# Sequence variants of a minibinder against a cyanobacterial protein

The target is a protein from Cyanophyceae annotated as an isopropylmalate/homocitrate/citramalate synthase, possibly a single domain of it.

Target sequence: MSEINDFLYPHSKYNGNFTPKTILFNAKLQEFAQRVSYICNLQTSGKISSDKAWEQIEALWEKLDFSANEMGIN

Starting binder, 93 residues: SNLKKFYRFILKAFQAENVEEALEYMEKAEDFLEENFDSFSDKEVEEAVSTFSASMKVQDELVALAEADTEESRKRYEKIKKKYAKKVEKLIN

The site is mostly helical. It runs from target P20, I23, L24 and A27, through a polar middle around K28, Q30, E31, Q34, R35 and K63, to Y38 and N41. Binder helices 2 and 3 cover this surface, while helices 3 and 4 meet target F7.

Every structure described here, and every gain, loss or neutral effect, is a computational estimate and has not been measured. All mutations are in the binder, and each variant is compared with the working design, the best one so far.

## 1. V to Y at position 58

With this mutation present, the binder's predicted hold on the target stays about the same. Neither valine nor tyrosine makes a lasting target contact from this spot on helix 3, so the larger ring apparently adds nothing to the interface. V58 stays.

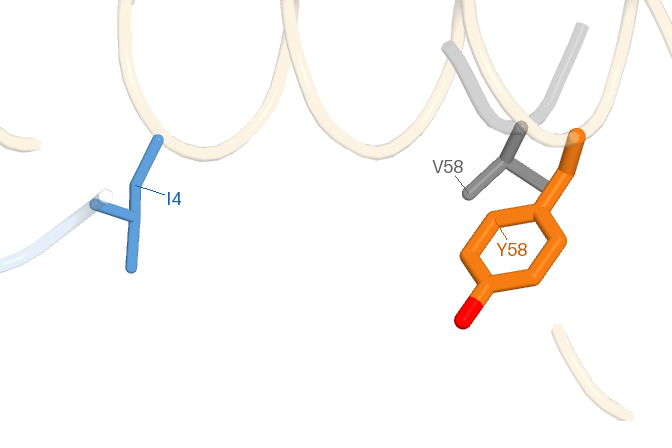
V to Y at position 58 with target I4, showing the old side chain in gray, the new one in orange and the target in blue. Only one of the repeated predictions is pictured each time, with dashes for its possible hydrogen bonds; the text counts only contacts that most of the models share.

## 2. E to K at position 20, L to V at position 23, L to G at position 91

Grafting these mutations onto the working design greatly loosens its predicted grip, and they are dropped. On helix 2, E20 hydrogen-bonds to target Y38, and L23 lies against target R35 and Y38. L91 has no persistent target contact, though glycine could destabilize its helix. The variant cannot be placed reliably on the target, and no single mutation can be blamed.

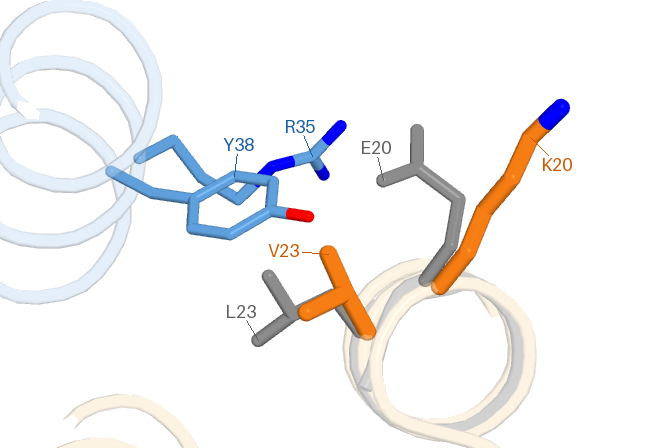
E to K at position 20 and L to V at position 23, overlaid on the earlier pose with target R35 and Y38.

## 3. K to I at position 87

Relative to the working design, this mutation keeps predicted affinity at baseline. On helix 4, isoleucine retains lysine's contact with target F7 and adds target I4. Binder S50 and L91 also gain contacts nearby, while M56 loses target E31. Extra contacts need not mean a better design, and K87 stays.

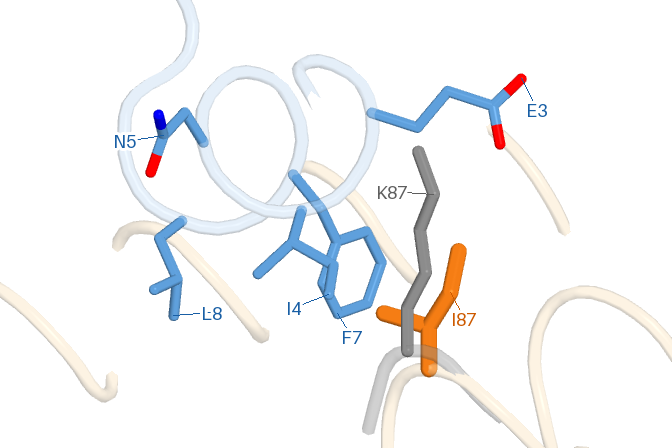
K to I at position 87, with target E3, I4, N5, F7 and L8.

## 4. E to N at position 67

This mutation is estimated to leave binding essentially unchanged. E67, on helix 3, rests against target N41, which the shorter asparagine only grazes. Neither that glutamate contact nor its charge seems to count for much, and the mutation is not kept.

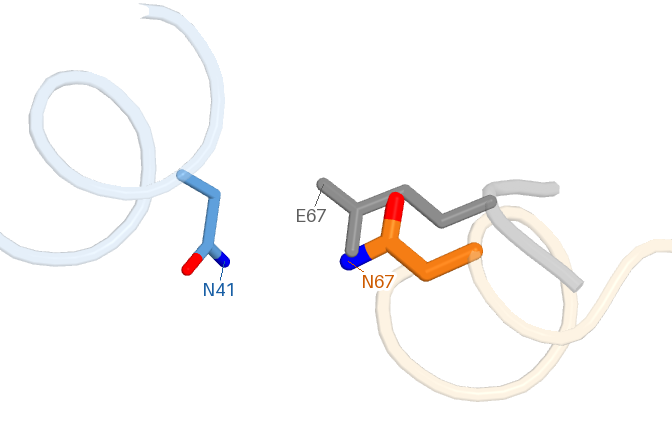
E to N at position 67, with target N41.

## 5. F to I at position 37, E to V at position 46, K to H at position 57

If these mutations are introduced, binding is predicted to weaken. F37, on helix 2, covers target P20, K21 and L24, whereas binder E46 and K57 only brush the target. Losing the aromatic ring is a plausible cause, but it is not tested alone and the variant's bound position is uncertain. None is kept.

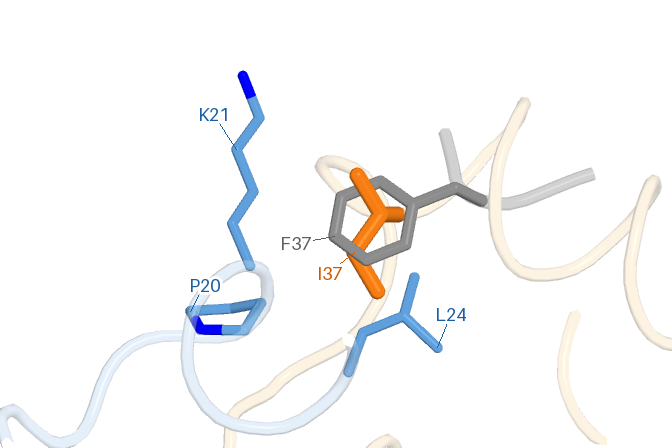
F to I at position 37, with target P20, K21 and L24.

## 6. E to D at position 20

Provided this mutation is present, the binder's hold is expected to tighten. Aspartate keeps the hydrogen bond to target Y38, though glutamate's packing there is lost, as is a hydrogen bond from binder E30 to the backbone of target K28. These contacts do not explain the gain, although a shorter side chain may cost less to hold still. D20 is carried forward.

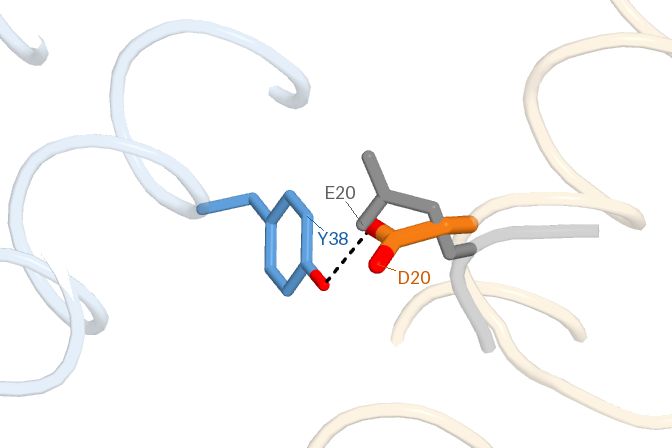
E to D at position 20, with target Y38.

## 7. E to L at position 67

Grafting this mutation onto the working design improves its predicted grip. E67 now only skims target S45, whereas leucine settles against target N41. Since asparagine makes no difference in variant 4, removing the charge seems insufficient, and leucine's nonpolar bulk or preference for helices is the likelier reason. L67 is carried forward.

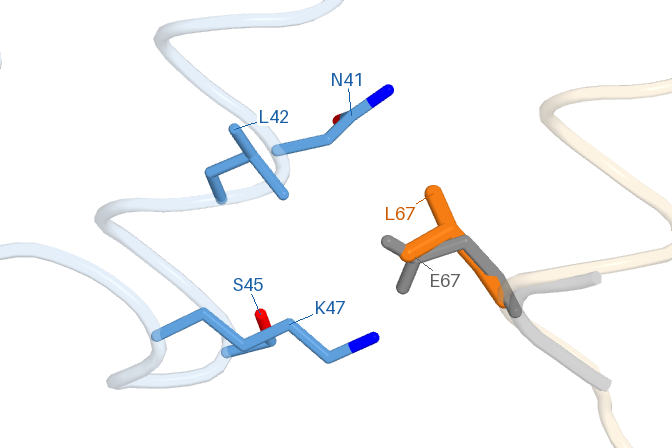
E to L at position 67, with target N41, L42, S45 and K47.

## 8. S to M at position 53

Against the working design, this mutation leaves computed affinity level. Serine, on helix 3, scarcely reaches target A27. Methionine extends across target A27 and Q30, but binder V49 loses contact with target L24, so the changes may cancel. The mutation is not adopted from this variant.

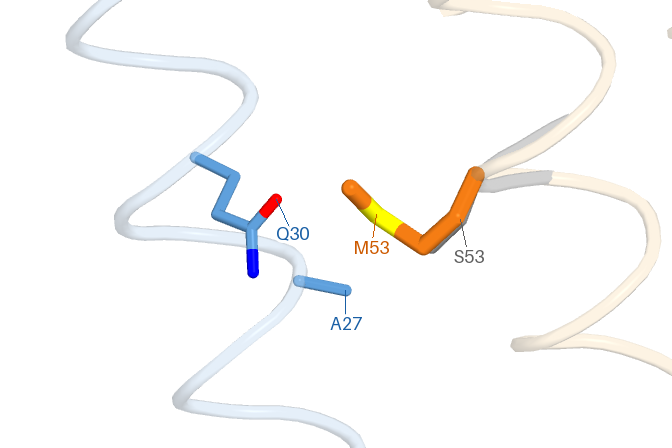
S to M at position 53 with target A27 and Q30, the old binder overlaid on the new pose.

## 9. E to W at position 30

This mutation is estimated to diminish binding sharply. E30, on helix 2, forms a salt bridge with target K28 but also sits near the like charge of target E31. Tryptophan would remove both interactions, and it yields no dependable bound structure. Its large, rigid ring may not fit, and it is dropped.

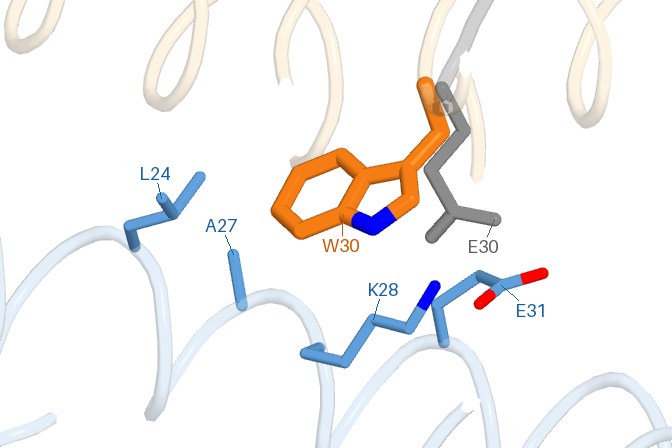
E to W at position 30, with target L24, A27, K28 and E31.

## 10. V to E at position 63

If this mutation is introduced, modelled binding weakens. Like valine, glutamate meets target Y38 from helix 3, and binder L67 now touches that ring too, but binder D20 loses its hydrogen bond to it. A charge beside the ring probably disturbs an arrangement that valine supports. V63 stays.

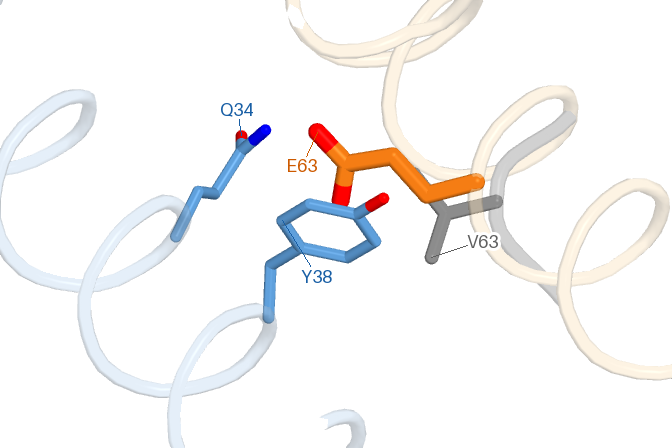
V to E at position 63, with target Q34 and Y38.

## 11. E to L at position 30

With this mutation in place, the predicted hold tightens. Leucine gives up the salt bridge but nestles among target L24, A27, K28 and E31, with no charge to repel the last. Neighbouring contacts also shift, with binder V49 trading target L24 for A27. Given the tryptophan result, this spot seems to suit a nonpolar side chain of moderate size. L30 is carried forward.

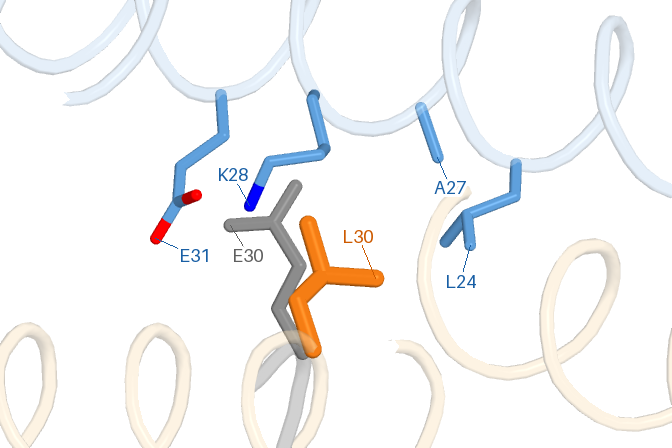
E to L at position 30 with target L24, A27, K28 and E31, the old binder overlaid on the new pose.

## 12. E to S at position 27, S to M at position 53, K to S at position 57

Adding these mutations to the working design strengthens its predicted grip. On helix 2, E27's salt bridges to target R35 and K63 give way to hydrogen bonds from serine to target K63 and from its backbone to target E31. Binder E24 takes over the pairing with R35.

M53 lies on target A27 and Q30, S57 gives up lysine's faint contact with target Q34, and helix 4 lets go of target F7. Methionine alone is neutral on an earlier background in variant 8, and the other two are not isolated, so credit belongs to the set. All three are carried forward.

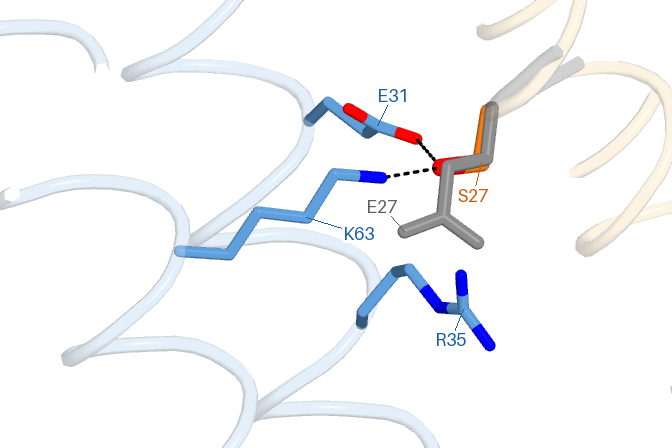
E to S at position 27, with target E31, R35 and K63.

## 13. V to D at position 49

With the working design as the baseline, this mutation leaves predicted affinity about where it is. Both side chains meet target I23 from helix 3, and binder V45, L67 and Y84 pick up contacts. A charge is tolerated beside this nonpolar residue, perhaps because it can still reach water. V49 stays.

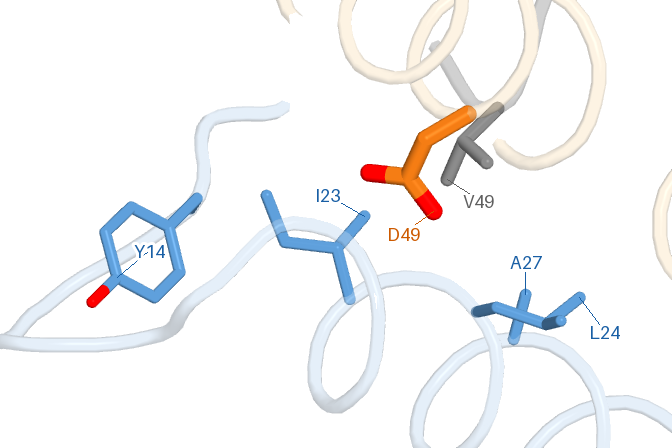
V to D at position 49, with target Y14, I23, L24 and A27.

## 14. T to V at position 51, M to L at position 56, E to L at position 89

Together, these mutations are estimated to have little effect on binding. Binder V51 and L91 gain contact with target F7. L56 keeps methionine's contacts with target Q30 and Q34 but loses E31, and position 89 on helix 4 remains out of contact. Small gains and losses may offset each other, and none of the three is kept.

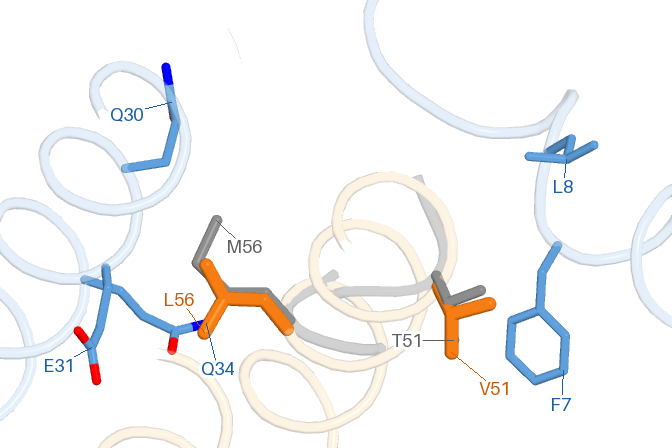
T to V at position 51 and M to L at position 56, with target F7, L8, Q30, E31 and Q34.

## 15. D to N at position 60

If this mutation is introduced, binding is expected to stay about the same. Aspartate, on helix 3, hardly meets target Q34, while asparagine rests against it and forms a hydrogen bond. Such a bond may merely replace one with water. D60 stays.

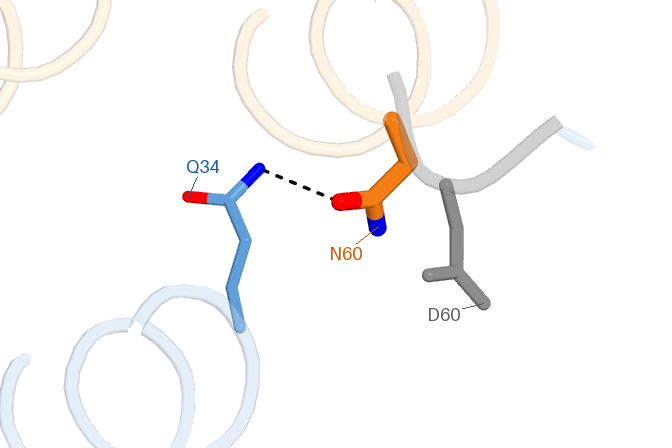
D to N at position 60, with target Q34.

## 16. E to Q at position 46

With this mutation present, the modelled hold remains steady. Both side chains make only glancing contact with target I23 from helix 3, so the charge appears to matter little. E46 stays.

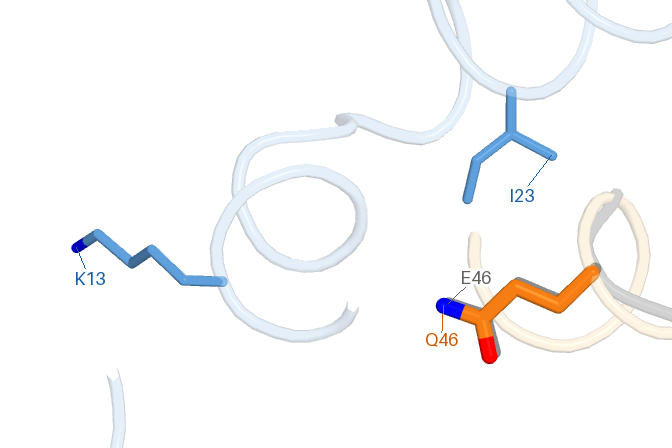
E to Q at position 46, with target K13 and I23.

## 17. T to M at position 51

Grafting this mutation onto the working design leaves its predicted grip much the same. Threonine has no stable target contact at this point, and methionine finds none despite its longer reach. T51 stays.

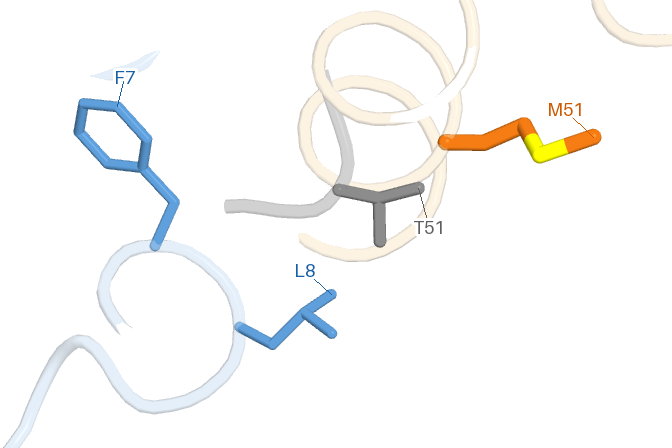
T to M at position 51, with target F7 and L8.

## 18. D to A at position 42

Compared with the working design, this mutation keeps computed affinity at baseline. Aspartate, on helix 3, leans on target P20, and alanine nearly loses that contact, which suggests it contributes little. D42 stays.

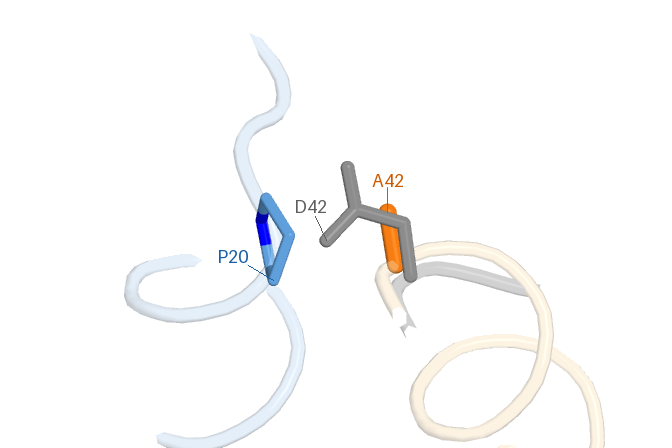
D to A at position 42, with target P20.

## 19. D to I at position 20, S to K at position 27, K to N at position 87

These mutations are estimated to diminish binding greatly. I20 loses the hydrogen bond and packing with target Y38. K27 gives up serine's hydrogen bonds and puts a positive charge beside target K63. Position 87 has no lasting contact either way, and a new backbone hydrogen bond from binder L23 to target R35 does not compensate. Positions 20 and 27 are the likely causes, though neither is isolated. All three mutations are dropped.

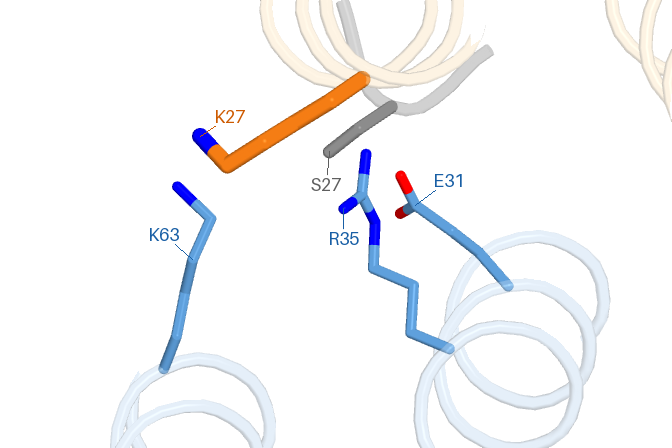
S to K at position 27, with target E31, R35 and K63.

## The resulting design

Variant 12 is the best overall, with far better predicted binding than the start and a confidently modelled interface. It carries D20, S27, L30, M53, S57 and L67.

Final sequence: SNLKKFYRFILKAFQAENVDEALEYMSKALDFLEENFDSFSDKEVEEAVSTFMASMSVQDELVALALADTEESRKRYEKIKKKYAKKVEKLIN

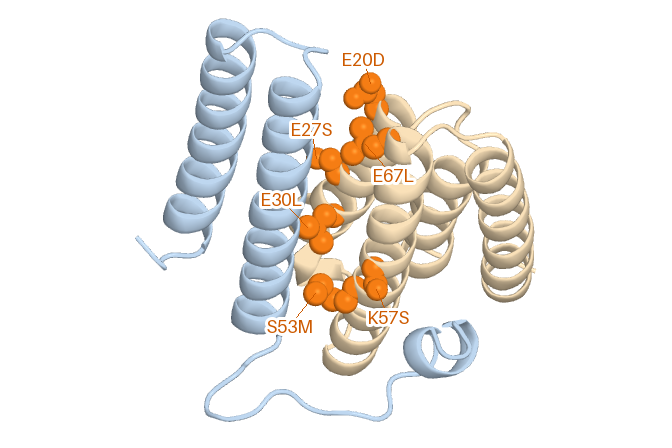
The whole final complex, with the target pale blue, the binder pale orange and side chains that differ from the start as orange spheres.

## What this target wants from a binder

The predictions favor an interface carried by binder helices 2 and 3. Around target Y38, they prefer a short hydrogen-bonding partner, D20, with nonpolar support from V19, L23 and V63. Beside target N41, leucine at position 67 fares better than the polar residues tried.

In the middle, they favor a medium-sized nonpolar side chain at binder position 30, against target A27, K28 and E31. S27, M53 and S57 are favored as a group. Binder F52, M53 and M56 supply packing, while acidic E24, D31 and E34 pair with the target's basic R35, K63 and K28. At the far end, the binder's nonpolar L33 and aromatic F37 cover the patch around target P20 and L24.

The predictions argue against tryptophan at position 30 and glutamate at 63. Less certainly, because the evidence comes from combined mutations, they disfavor lysine or isoleucine at 20, valine at 23, lysine at 27 and isoleucine at 37. Added contact around target F7 brings no predicted benefit.